# Substitutions in a minibinder against a SiaC family protein

The target was a SiaC family regulatory phosphoprotein domain-containing protein from unclassified Bacteroidota.

Target sequence: MENLIYKSTKSTPDINLDATNNLIEISGQSYPEDSTTFYQPVFSWIKEYLTQATSKVNVKFKLVYLNTSSSKCVMTILDMLEDAHAEGKEIVVNWHYDSENDAALESGEDFREDLDLNFNLVED

Starting binder: QISKVEARWLHRIAKRLSSGEHENDPISRKDLEEIARLYYEYRGIRGPMPGDDLFEALLREAEQ

Modelled complex:
Amino acid sequence: MENLIYKSTKSTPDINLDATNNLIEISGQSYPEDSTTFYQPVFSWIKEYLTQATSKVNVKFKLVYLNTSSSKCVMTILDMLEDAHAEGKEIVVNWHYDSENDAALESGEDFREDLDLNFNLVED
Amino acid sequence: QISKVEARWLHRIAKRLSSGEHENDPISRKDLEEIARLYYEYRGIRGPMPGDDLFEALLREAEQ
């Protein structure tokens, strides 16, 4: 399947979805006017990728800021990953944050709290 | 009907409300409308949830 690559804007993150290297990467900040519309291609890609994935899936988040609607979209992605993990897929999520960004650390802690995933908080 | 993601999202919002973080990062009108719809759907299907008082206060304020 083809890679999905979005270059960041002021209001939207960098997206790098790479099936060959088993990489799902989302970084930057996210407050698009319509989060569901922005993330819909990301959801579709991840759903298709997870049906085919046979190797370890490497997921990286480095999110400086998320608005309320974007946090729902991130949770949707994590739910798909958790479901795939429950089906036996090997998935590692690395949530990166800068040491001075308390909000990013807290967001990662909050997302991890109720997930059954290998979810690591990684200080940069 | 309320999905697992929607329920988790509501619980996350309740946590942010209890900490006061929303005071420095206000919730948009569009998001408030979605929260109201999902919160009352949750209450109808699953009954009380943690943070009911916080949701009631948030949504009452939004009606003003």

All structures and outcomes described here were computed, and none was measured.

## V5A, W9F and D25E

In binder helix 1, V5 rested against target M75, T76 and D79, while W9 lay against T68, K72 and M75 and hydrogen-bonded to S71 and the T68 backbone. Binder loop residue D25 hydrogen-bonded to target Y65.

With V5A, W9F and D25E, predicted engagement was greatly impaired, and no reliable complex emerged. Alanine offers less packing surface and phenylalanine lacks the indole hydrogen-bond donor, so either may have contributed.

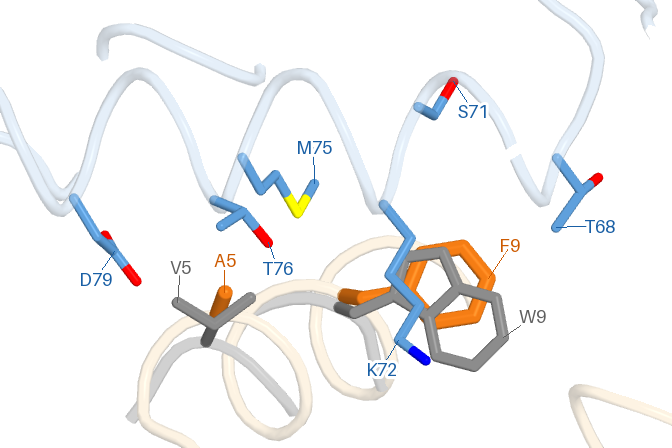
Binder W9F and V5A beside target T68, S71, K72 and M75, with old side chains gray, new ones orange and target residues blue. The close-ups each come from a single predicted structure, whose polar contacts are dashed; the text goes by what most predictions agree on, which may be fewer bonds.

## H11R and N24R

Neither H11, in binder helix 1, nor loop residue N24 had a stable partner on the target.

When H11R and N24R were introduced, the modelled complex was about as tight as before, and neither was kept. R11 formed a salt bridge with target D114, while R24 found no partner. Binder K15 stopped packing against target D110, possibly offsetting the gain.

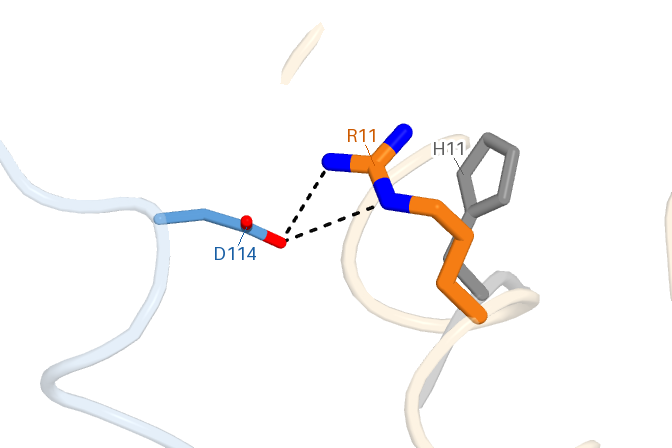
Binder H11R with target D114.

## S3T and L59F

S3, near the binder's N-terminus, and L59, in helix 3, made no consistent target contact.

Taken together, S3T and L59F appeared to disfavor predicted binding strongly. The mutant could not be placed reliably, and the contacts offered no explanation.

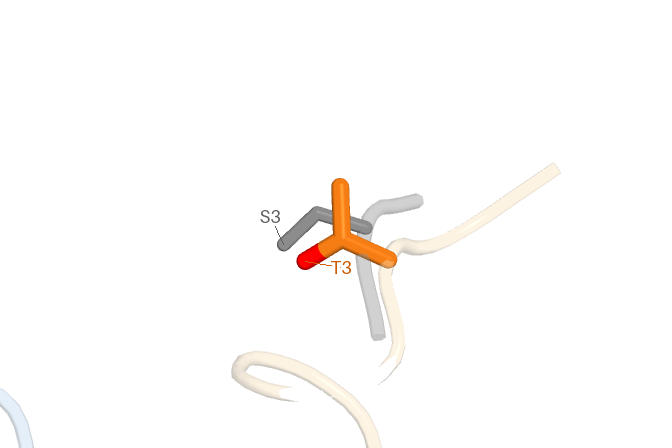
Binder S3T, with no target residue near enough to draw.

## E6P, R12L and E34D

In binder helix 1, E6 grazed target K72, and R12 lay against M75 and F111 while hydrogen-bonding to S107. E34, in binder helix 2, formed a salt bridge with target K72.

This mutant was predicted to bind far more loosely than the best design so far, and its placement was uncertain. Proline may have distorted helix 1, and the shorter aspartate may have fallen short of K72.

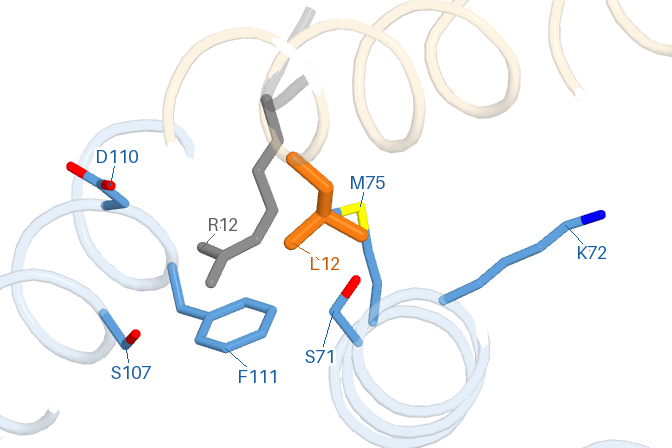
Binder R12L, overlaid on the earlier design's pose, near target M75, S107, D110 and F111.

## I13V, D25A and D31N

Binder I13, in helix 1, brushed target T68, and D25 bonded to target Y65. D31, in binder helix 2, sat against target T68 and S69 and hydrogen-bonded to the S69 backbone.

Once the binder took on these substitutions, expected engagement fell sharply, with no dependable binding mode. Removing both carboxylates may have weakened the polar anchoring around target Y65 and S69.

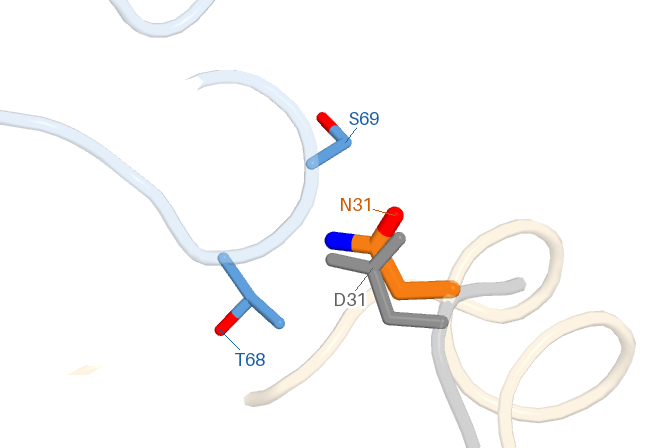
Binder D31N with target T68 and S69.

## E21R and D31H

Binder loop residue E21 lay near the similarly charged target E106, and D31 accepted a hydrogen bond from the target S69 backbone.

With E21R and D31H introduced, the predicted complex was much weaker and had no well-defined arrangement. Since reversing the charge at 21 should relieve repulsion, the bulkier histidine was the likelier cause, although it was not tested alone.

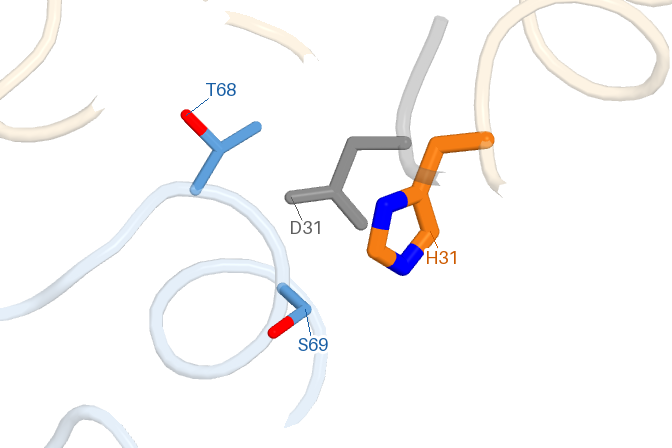
Binder D31H with target T68 and S69.

## K15M and D25N

K15, in binder helix 1, formed salt bridges with target D110 and E113. Binder D25 packed against and hydrogen-bonded to target Y65.

As a pair, K15M and D25N appeared highly unfavorable to predicted binding. N25 preserved the Y65 contacts, whereas M15 only skimmed D110 and E113. This suggested that the acidic patch needed a positive partner, though the charge lost at 25 might also have mattered.

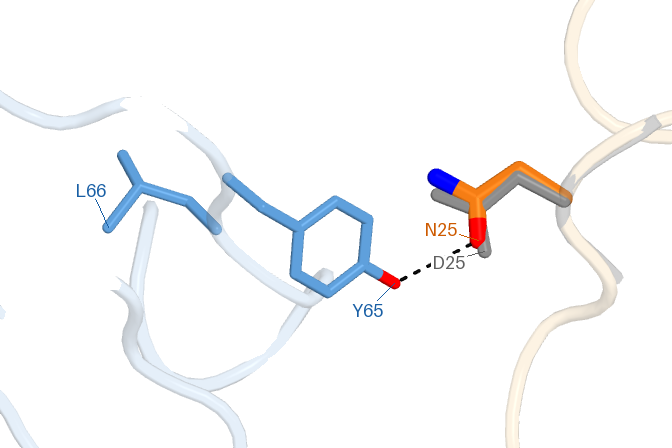
Binder D25N with target Y65 and L66.

## M49F and P50S

Binder loop residues M49 and P50 had no persistent contact with the target.

The mutant was modelled as a far looser binder than the best design so far. Neither new residue engaged the target, and binder K15 lost its packing against target D110. So small a change hardly explained the result; an altered loop conformation was one possibility.

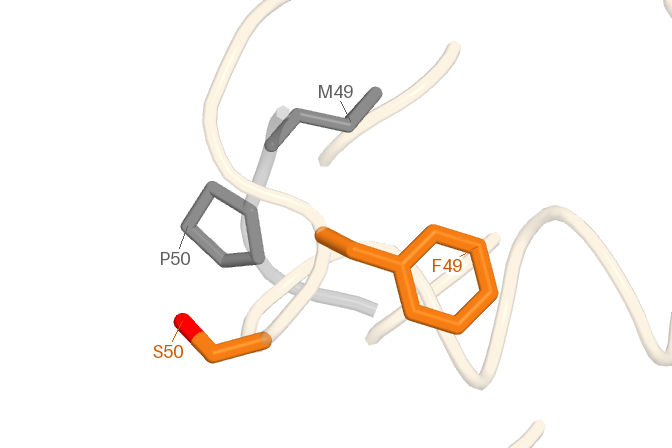
Binder M49F and P50S, with the old binder overlaid on the new pose and no target residue within drawing range.

## K15A, K30A and L38F

Binder K15 paired with target D110 and E113. In binder helix 2, K30 paired with target D34, and L38 grazed target K72.

These substitutions severely impaired predicted engagement. A15 lost its partners, A30 only brushed target E33, and binder R8 lost its hydrogen bond to the target D114 backbone. New contacts, including F38 packing against K72, apparently could not compensate for the missing salt bridges.

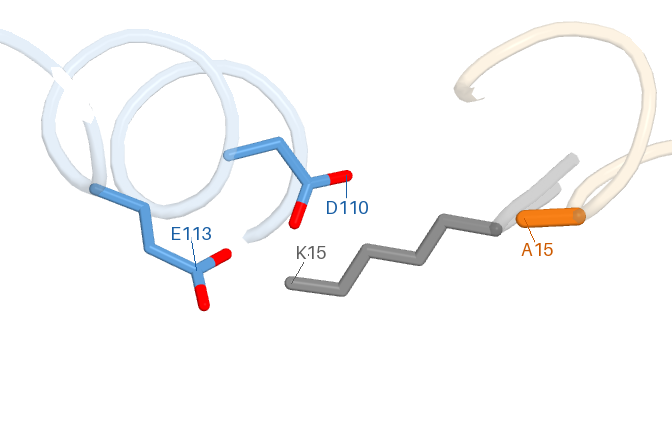
Binder K15A with target D110 and E113.

## H11R and S19R

H11 and S19, both in binder helix 1, lacked stable target contacts.

When H11R and S19R were introduced, the predicted complex was tighter, and both were carried forward. R11 again paired with target D114, and R19 formed salt bridges with target E106 and D110. Binder K15 gave up D110, and R12 no longer packed against target M75. Because H11R had brought no net gain alongside N24R, R19 probably made the difference by reaching further along the acidic surface.

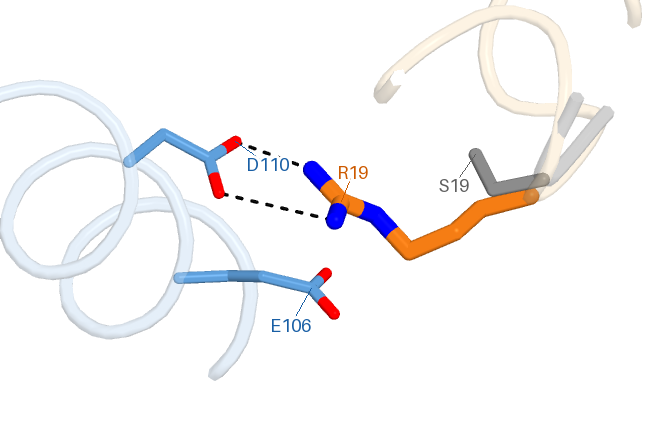
Binder S19R with target E106 and D110.

## K15N and D25L

Binder K15 now paired only with target E113, while D25 still bonded to target Y65.

Together, K15N and D25L appeared to disfavor modelled binding heavily. N15 made only a neutral hydrogen bond to E113, and L25 left Y65 to graze target T68. Binder P26 gained contacts with target N67 and T68, but D31 lost its bond to the S69 backbone. A shifted loop and the lost positive charge were both plausible causes.

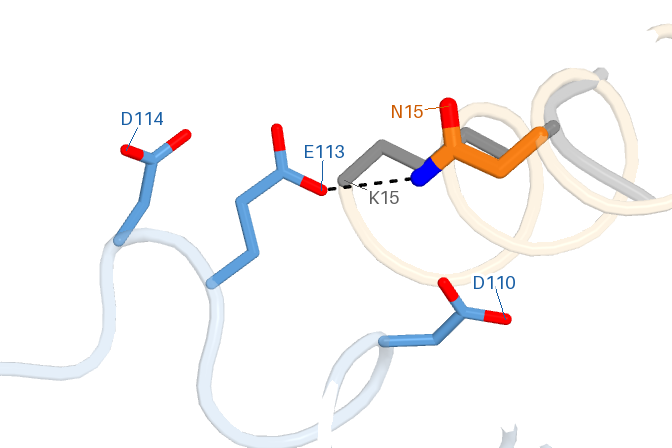
Binder K15N with target D110, E113 and D114.

## V5F, I27H and D31L

Binder V5 lay against target M75, T76 and D79, loop residue I27 against target T68, and D31 against target T68 and S69.

This mutant was expected to bind much more loosely than the best design so far. F5 shifted to target K72 and M75, H27 moved to target Y31 and E33, and L31 touched S69 without a hydrogen bond. Binder K4 lost its salt bridges to target D79, E82 and D83, perhaps because the large ring displaced the start of helix 1.

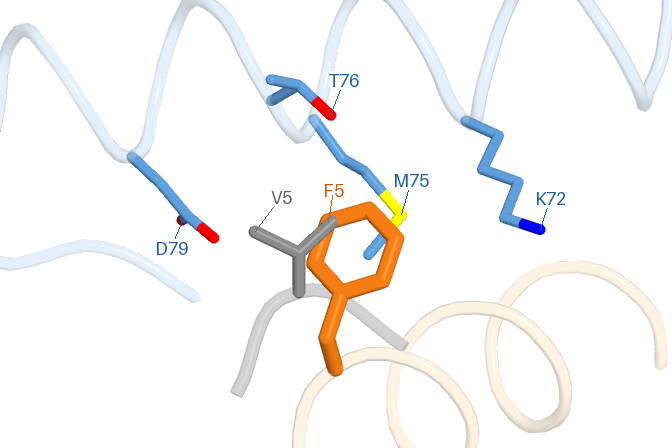
Binder V5F with target K72, M75, T76 and D79.

## E6L and R11Y

Binder E6 lightly touched target K72, and R11 formed a salt bridge with target D114.

With E6L and R11Y, predicted engagement was badly impaired, and no trustworthy complex was obtained. Both substitutions removed a charge complementary to the nearby target residue. Histidine had been tolerated at 11, however, so the lost salt bridge alone seemed an incomplete explanation.

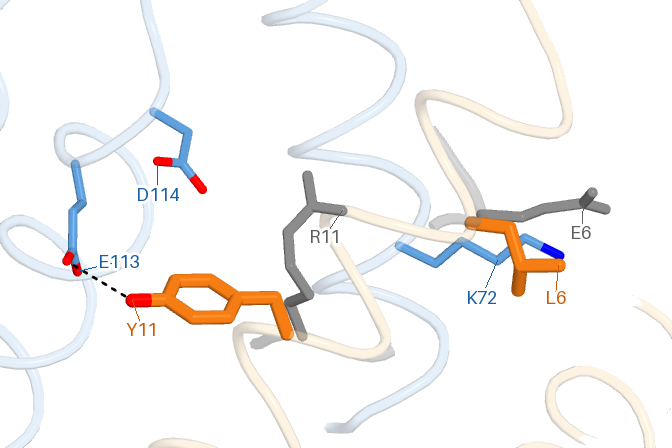
Binder R11Y and E6L with target K72, E113 and D114.

## E6D, R12L and K15R

Binder E6 grazed target K72, R12 contacted target S107 and F111, and K15 paired with target E113.

When these substitutions were introduced, the modelled complex tightened, and all were retained. D6 formed a salt bridge with K72, and L12 nestled against target M75, D110 and F111. R15 paired with target D110 and D114, hydrogen-bonded to the D110 backbone and lay against E113. Leucine plausibly suited the nonpolar patch, while arginine's broad guanidinium group could span neighboring acids. The earlier loss with R12L therefore probably arose from E6P or E34D.

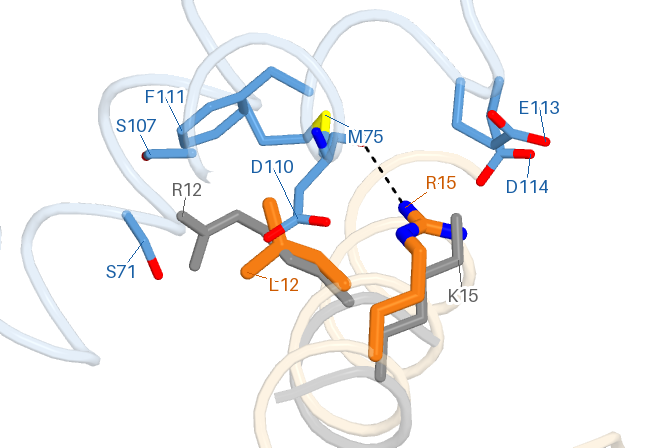
Binder R12L and K15R among target M75, D110, F111, E113 and D114.

## L12S and R15Y

Binder L12 covered target M75 and F111, and R15 engaged target D110, E113 and D114.

Taken together, L12S and R15Y appeared to disfavor predicted binding. S12 hydrogen-bonded to D110 and Y15 rested against it, but the nonpolar packing at 12 and the salt bridges at 15 were gone, probably explaining the decline. Binder R8 also lost its pairing with target D79, while K30 regained target D34.

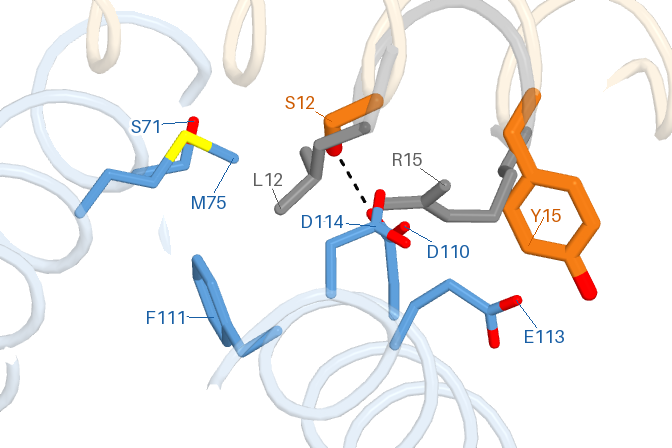
Binder R15Y and L12S near target M75, D110, F111 and D114.

## L12R, R15K and E33L

Binder L12 packed against target M75, D110 and F111, and R15 paired with target D110 and D114. The binder's own E33, in helix 2, had no regular target contact.

The mutant was predicted to be far looser than the best design so far. R12 returned to target S107 and F111, K15 reached only target E113, and L33 made no contact. This supported the value of L12 and R15 as a pair, although a cost from E33L could not be excluded.

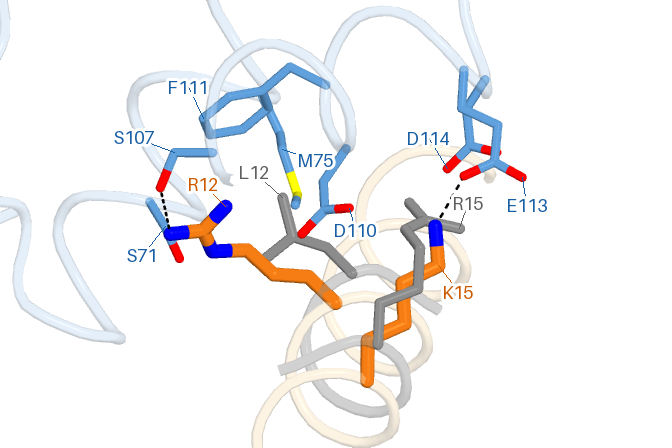
Binder L12R and R15K near target M75, S107, D110, F111 and E113.

## L38V and I45E

In binder helix 2, L38 grazed target K72, and I45 had no stable target contact.

With L38V and I45E, predicted engagement was enhanced, and both were kept. V38 still only brushed K72, and E45 found no partner. Binder I27 lost its packing against target T68, and E21 approached the similarly charged target D110, so the contacts did not account for the gain.

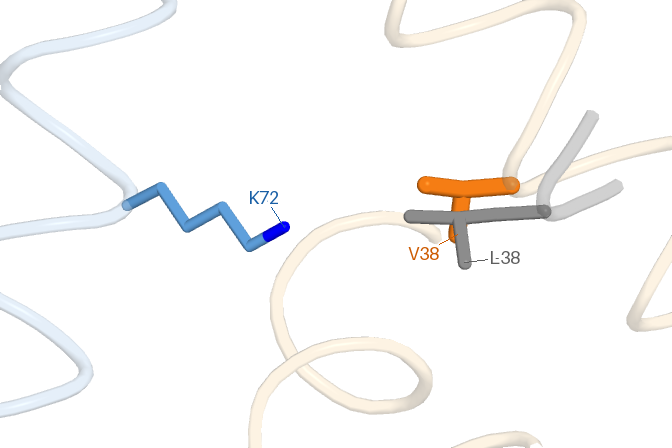
Binder L38V with target K72.

## The resulting design

The best design overall carried E6D, H11R, R12L, K15R, S19R, L38V and I45E. Its interface was modelled confidently, and its predicted binding far exceeded that of the starting binder.

Final binder: QISKVDARWLRLIARRLSRGEHENDPISRKDLEEIARVYYEYRGERGPMPGDDLFEALLREAEQ

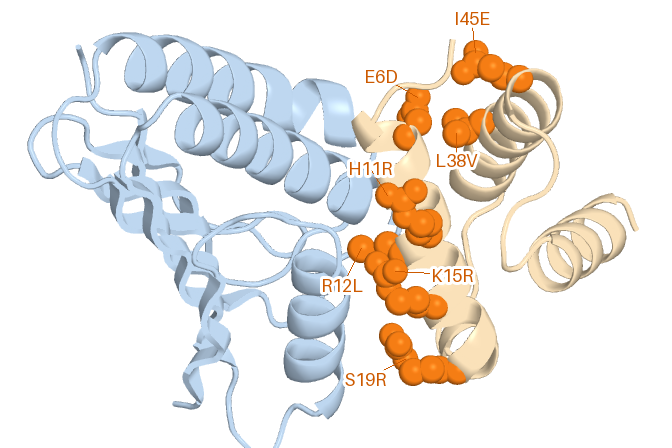
The whole final complex, with the target pale blue, the binder pale orange and side chains differing from the start as orange spheres.

## What the predictions favored

The predictions favored a helix 1 with a nonpolar center flanked by long, positive side chains. Binder V5, W9 and L12 covered the target surface formed by T68, K72, M75, T76 and F111, with W9 also supplying hydrogen bonding. Binder K4 and R8 met the target acids at D79, E82 and D83, while R11, R15 and R19 met those at E106, D110 and D114.

Elsewhere, acidic binder residues fitted: D6 and E34 paired with target K72, D25 bonded to target Y65, and D31 to the target S69 backbone.

The predictions argued against uncharged residues at binder position 15, replacing D25 or D31, resizing V5, and proline in helix 1. Positions away from the interface, such as 49 and 50, were not automatically safe to change. Because every mutant combined substitutions, these preferences remained inferences.